Reading the interface between a minibinder and a glycosyltransferase

The target is a Bacillales glycosyltransferase involved in cell wall biosynthesis: MNNILLLTDKLITGGAEMYFCKLENHLKGENMTFYSAAATGELYHQIHNKHHFIPLSLKNHPANLYTLSKQVMKLDIDVIHANSFRMLLYSIAIKKITKKRMKLIYTKHNVTILEKKFPALFKKVLNQHVNQIIAVSNFEKDSLLQLGIRKDLIRTIYNGVDVKHFSFQQTQPKETLNIGILARLSKEKNHELFLKIANELKYVRNVMFYIAGDGPERDFIEKMIHDFKLNHKVKLLGNTSNPYEFICSMDLLLLTSLREVFPMVVIEAMASGTPIISVDVGGIKEAIIDDETGILVSHHSEKEFAKKIQLLHDNQNLRKCLGKAAREKVEKSFSLSNMIHSTLETYQY

The starting binder has 88 residues: SIEENKELLKELKDFFKFWKNMDEPEQAYLFAEDKDYDDDDEEDKEEKIEENKDYDDVQLMNFFLAFFRIIYKEALEEYKEEKKEEKK

The site includes a hydrophobic stretch of the target around Phe85, Leu89, Phe118 and Leu121, a loop from Asn110 to Thr112 leading into Ile113 and Leu114, and a more polar patch around His61 and Arg86. All structures and effects described here are model predictions, plausible but untested by experiment.

The binder's Glu11 lies against target Phe118, Pro119 and Ala120 and hydrogen-bonds to the backbone of Ala120 and Leu121. Its Tyr55 touches Asp9, Leu58 and Arg86, and its Phe68 touches Leu121. How would you rate E11M/Y55R/F68L? Very harmful, the model predicts. No reliable pose emerges. Methionine cannot make those side-chain hydrogen bonds, but any of the three substitutions could be responsible.

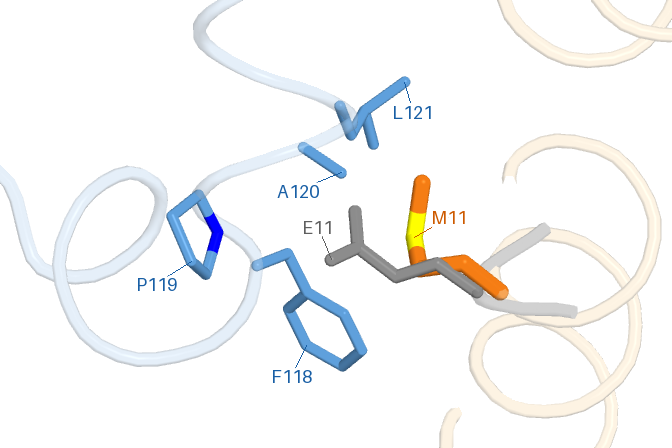
E11M beside target Phe118, Pro119, Ala120 and Leu121, with the old side chain gray, the new one orange and target residues blue. Only one of the repeated predictions is pictured each time, with dashes for its possible hydrogen bonds; some don't hold up in repeat predictions, and the text doesn't count them.

Binder Lys13 has no stable contact, while Lys35 pairs with target Glu17 and touches Asn110. Does K13E/K35E give the target a stronger partner? No, a predicted equivalent. Glu35 rests against target Val261, near the like-charged Glu260, so the lost salt bridge seems dispensable. We keep the starting design.

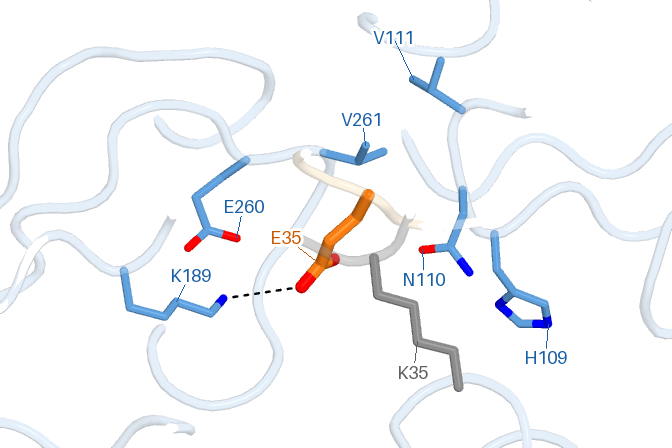
K35E near target Asn110, Glu260 and Val261, with the old binder overlaid on the new pose.

Binder Ala32 makes a backbone hydrogen bond with target Ile113, Tyr37 contacts Lys116 and the Arg259 backbone region, and Gln59 touches Pro62. True or false: A32L/Y37F/Q59E changes binding very little. False; predicted binding deteriorates. Leu32 loses the backbone bond, Phe37 moves to Ile113, and Glu59 only grazes His61 and Pro62. Binder Phe31 also leaves target Phe85 and Leu89, suggesting a disturbed fit that we cannot pin on one substitution.

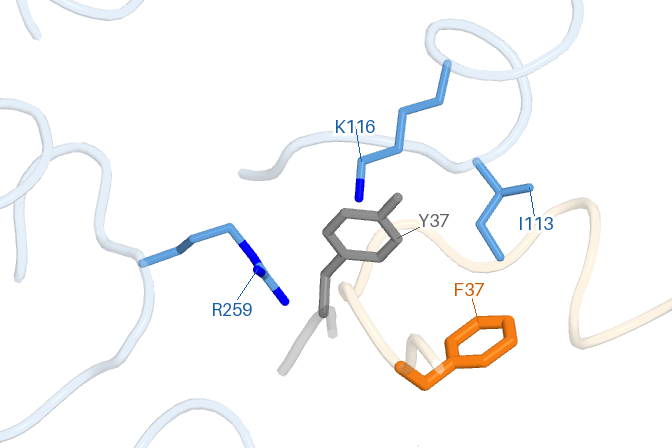
Y37F with target Ile113, Lys116 and Arg259.

Binder Phe31 sits against target Phe85 and Leu89, and Asn52 brushes Arg86. What does F31W/N52D do to the complex? It weakens it, in the prediction. Trp31 keeps both neighbours and adds Arg86, while Asp52 makes no lasting contact. These contacts do not explain the decline.

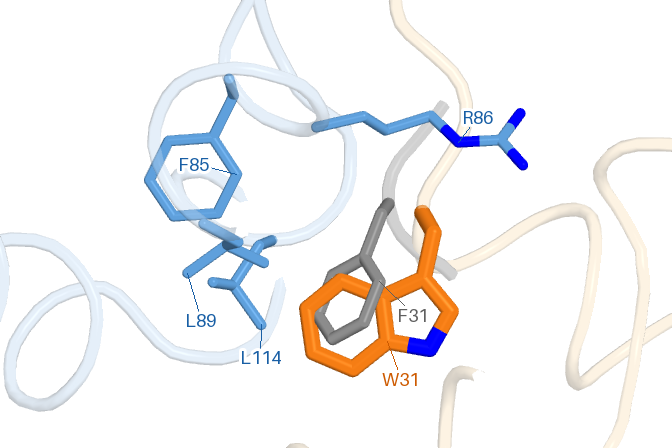
F31W among target Phe85, Arg86, Leu89 and Leu114.

Ala28, in the binder's second helix, has no consistent target contact. Would we regret ordering A28W? No, it improves predicted binding. The tryptophan reaches target His61 and Arg86, and the residue also forms a hydrogen bond involving backbone with Arg86. A broad aromatic ring suits the flat faces of histidine and arginine, and probably fills space that alanine left empty. This becomes the best design so far.

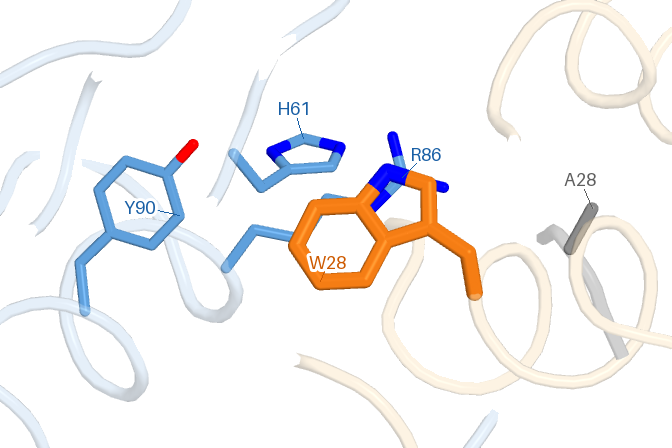
A28W with target His61, Arg86 and Tyr90, the old binder overlaid on the new pose.

Asp38, in a binder loop, likewise has no regular partner. How does D38A rate? Most likely neutral, by the model. Alanine makes no contact either, so this charge appears to matter little. We keep aspartate.

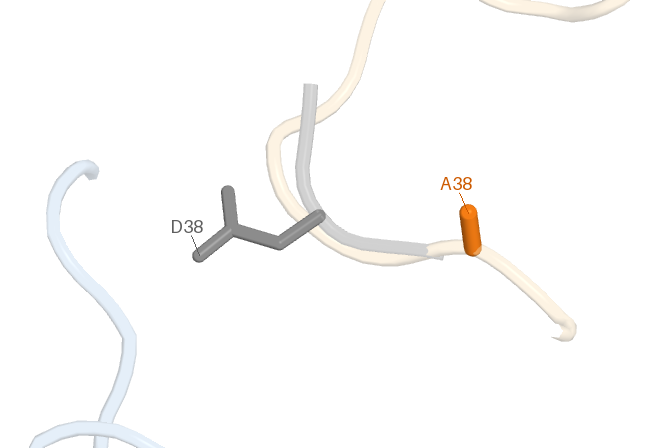
D38A, with the old binder overlaid on the new pose and no target residue close enough to draw.

Lys45, in the binder's third helix, lies near the like-charged target Lys117. Does K45P make a stronger partner? No, a computed equivalent. Proline stays clear of the target, and binder Asp54 loses a salt bridge to target Lys59. Any relief of repulsion may be offset by that loss or by proline's poor fit in helices. Lysine stays.

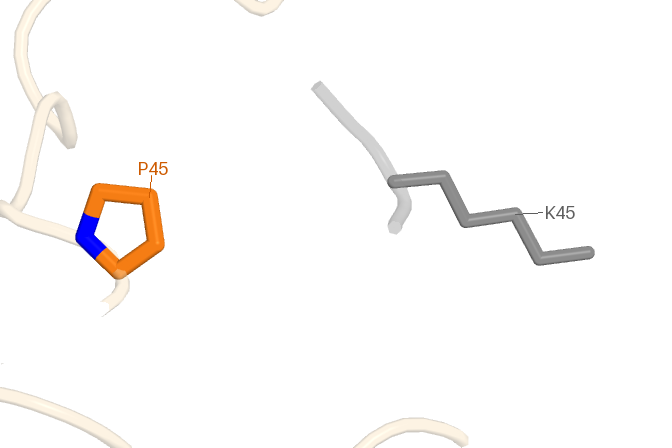
K45P, with the old binder overlaid on the new pose and no target residue within drawing range.

Return to binder Ala32 and its backbone bond to target Ile113. True or false: A32L alone changes little. False; predicted binding falls sharply. Leucine presses against target Phe85 and Arg86, the backbone bond disappears, and the binder shifts, pulling Trp28 off His61 and Arg86. Both mutants with leucine here lose that bond, which suggests the loop needs a small side chain to lie close.

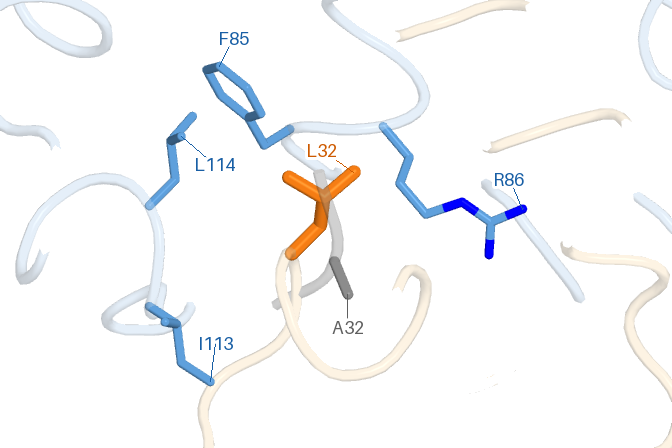
A32L with target Phe85, Arg86, Ile113 and Leu114.

Binder Glu11 still bonds to the backbone of target Ala120 and Leu121. Asp34 pairs backbones with Val111 and forms a salt bridge with Lys116, while Asp57 touches His61 and Pro62. What does E11Q/D34M/D57N do to the complex? It strengthens it, the model says. Gln11 retains the Ala120 bond, Met34 keeps the backbone pairing and leans on Ile113, and Asn57 hydrogen-bonds to His61. Uncharged side chains may be easier to bury here, though we cannot divide the credit. All three join the best design so far.

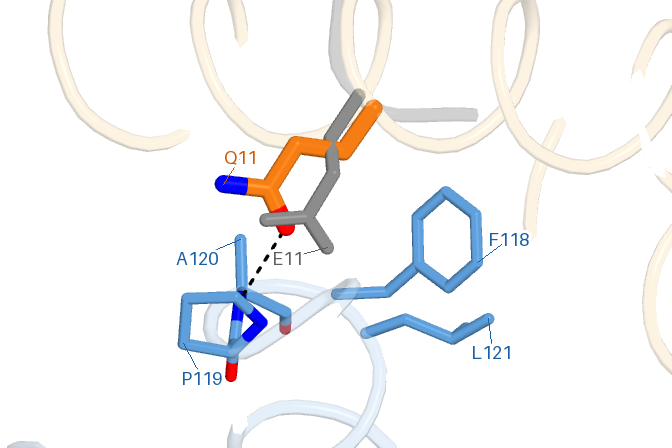
E11Q beside target Phe118, Pro119, Ala120 and Leu121.

Phe15, in the binder's first helix, spans target Phe118 and Leu121. Would we regret F15L? Probably; predicted binding gets worse. Leucine reaches only Phe118, and binder Trp28 loses His61 and Arg86. The smaller side chain seems to cover this hydrophobic patch less well.

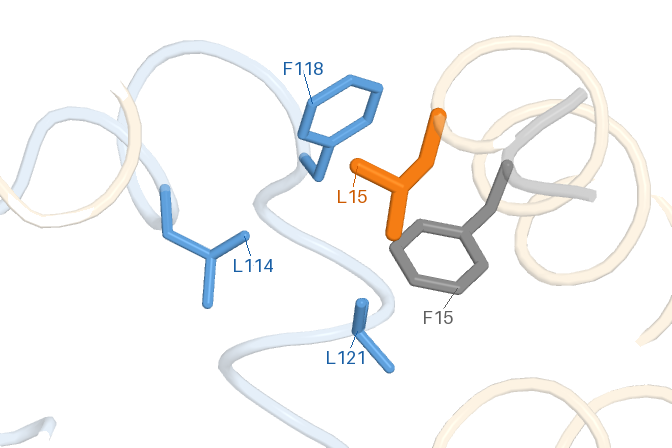
F15L with target Leu114, Phe118 and Leu121.

Binder Trp28 rests on target His61 and Arg86. How would you rate W28N? Very harmful, by prediction. Asparagine holds no contact, and binder Phe31 slips off target Phe85, Leu89 and Leu114. Like alanine, it apparently lacks the reach and surface of tryptophan.

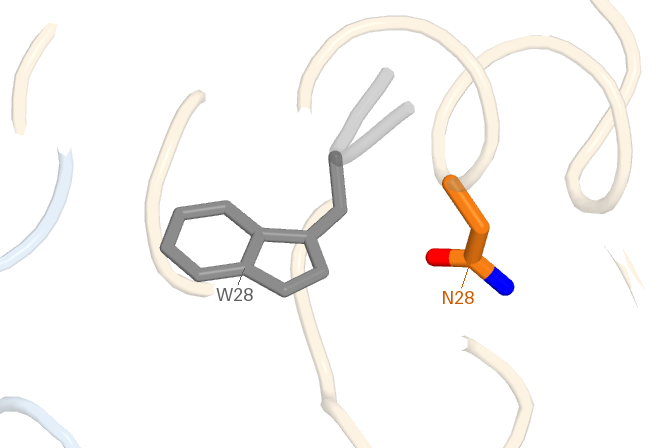
W28N, with the old binder overlaid on the new pose and no target residue near enough to draw.

Binder Glu33 nestles against target Ser84, Phe85 and Thr112, hydrogen-bonding to Tyr106 and the Phe85 backbone. Does E33Q offer a stronger partner? No, a much weaker one in the model. Glutamine merely skims Thr112, the binder moves, and Trp28 loses its partners. The shapes are nearly identical, so this pocket probably wants the carboxylate, whose oxygens both accept hydrogen bonds.

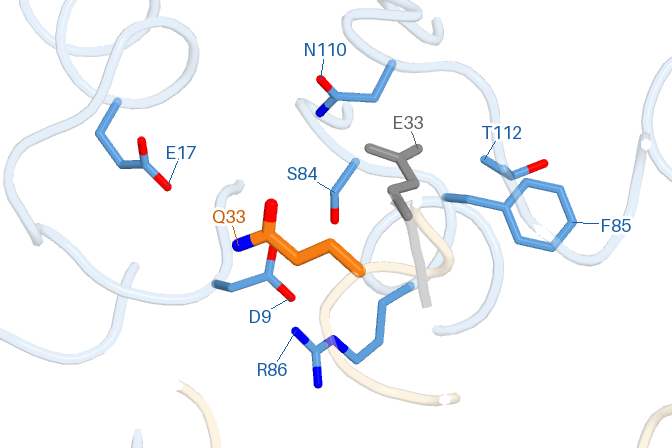
E33Q with surrounding target residues, including Ser84, Phe85, Arg86, Asn110 and Thr112.

Binder Leu8 touches target Ala120 and Lys124, Tyr29 touches Ile113, and Phe67 meets Ile92, Lys96 and His129. True or false: L8Y/Y29F/F67I makes little difference. False; computed binding deteriorates greatly. Tyr8 trades Ala120 for Leu121, Phe29 keeps Ile113, and Ile67 reaches only Ala93. The pose shifts and Trp28 disengages. The size changes at 8 and 67 are plausible causes, but neither is tested alone.

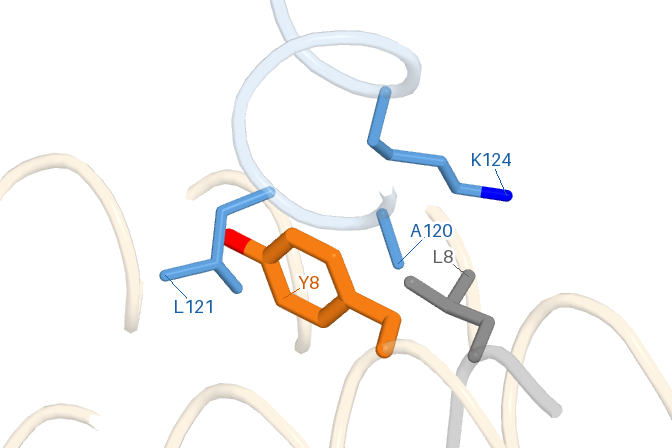
L8Y with target Ala120, Leu121 and Lys124.

Binder Asp36 lies against the like-charged target Glu188 but forms a salt bridge with Arg259. What does D36L do to the complex? It is predicted to weaken it. Leucine moves to target Val111 and Lys116, pairing backbones with Val111, and the shifted binder again loses Trp28's contacts. The new contacts seem to draw the loop out of register.

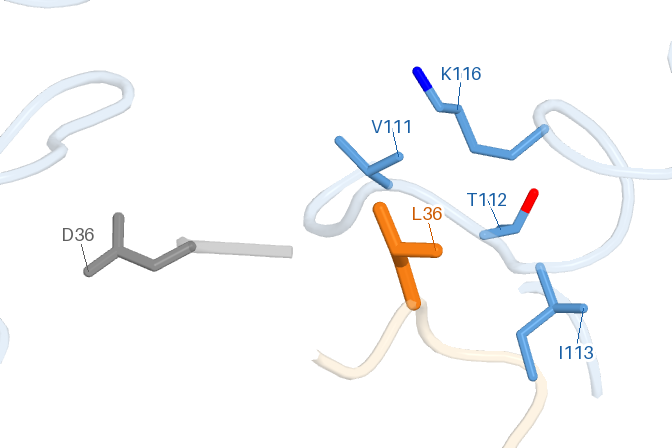
D36L with target Val111, Thr112, Ile113 and Lys116, the old binder overlaid on the new pose.

Binder Asn52 only grazes target Arg86, and Ile70 has no settled contact. Would we regret N52Q/I70E? No, modelled binding improves. Gln52 hydrogen-bonds to target His61 and the Lys59 backbone, while Glu70 stays off the interface. Glutamine's extra length offers an explanation, though the pair is not separated. Both are kept.

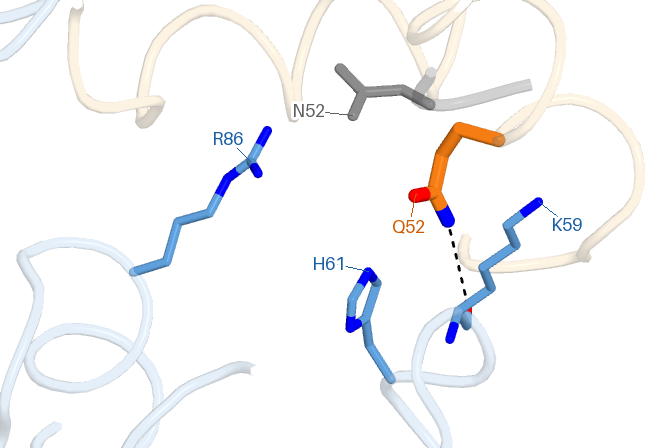
N52Q with target Lys59, His61 and Arg86.

The best design overall, predicted to bind far better than the start and with a confidently modelled interface, carries E11Q/A28W/D34M/N52Q/D57N/I70E: SIEENKELLKQLKDFFKFWKNMDEPEQWYLFAEMKDYDDDDEEDKEEKIEEQKDYDNVQLMNFFLAFFREIYKEALEEYKEEKKEEKK

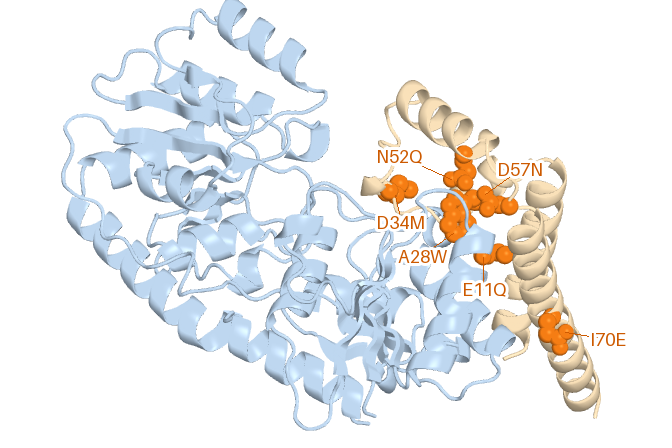
The final complex, with the target pale blue, the binder pale orange and the side chains that differ from the start as orange spheres.

So what does this target want? The predictions favor a large aromatic at binder position 28, against target His61, Arg86 and Tyr90, and phenylalanine at 15, over Leu114, Phe118 and Leu121. They favor a small residue at 32 and glutamate at 33, within a stretch where binder residues 30, 32 and 34 pair backbones with target Leu114, Ile113 and Val111.

With less certainty, because they were changed in groups, they favor binder amides at 11, 52 and 57 for hydrogen bonds to target Ala120, Lys59 and His61, methionine at 34, and keeping Leu8, Phe31, Phe67 and Phe68 on the hydrophobic surface. Binder positions 13, 35, 38 and 45 appear tolerant. The predictions argue against smaller side chains at 15 or 28, bulk at 32, a neutral amide at 33 and leucine at 36, changes that all cost the binder its hold on target His61 and Arg86 through position 28.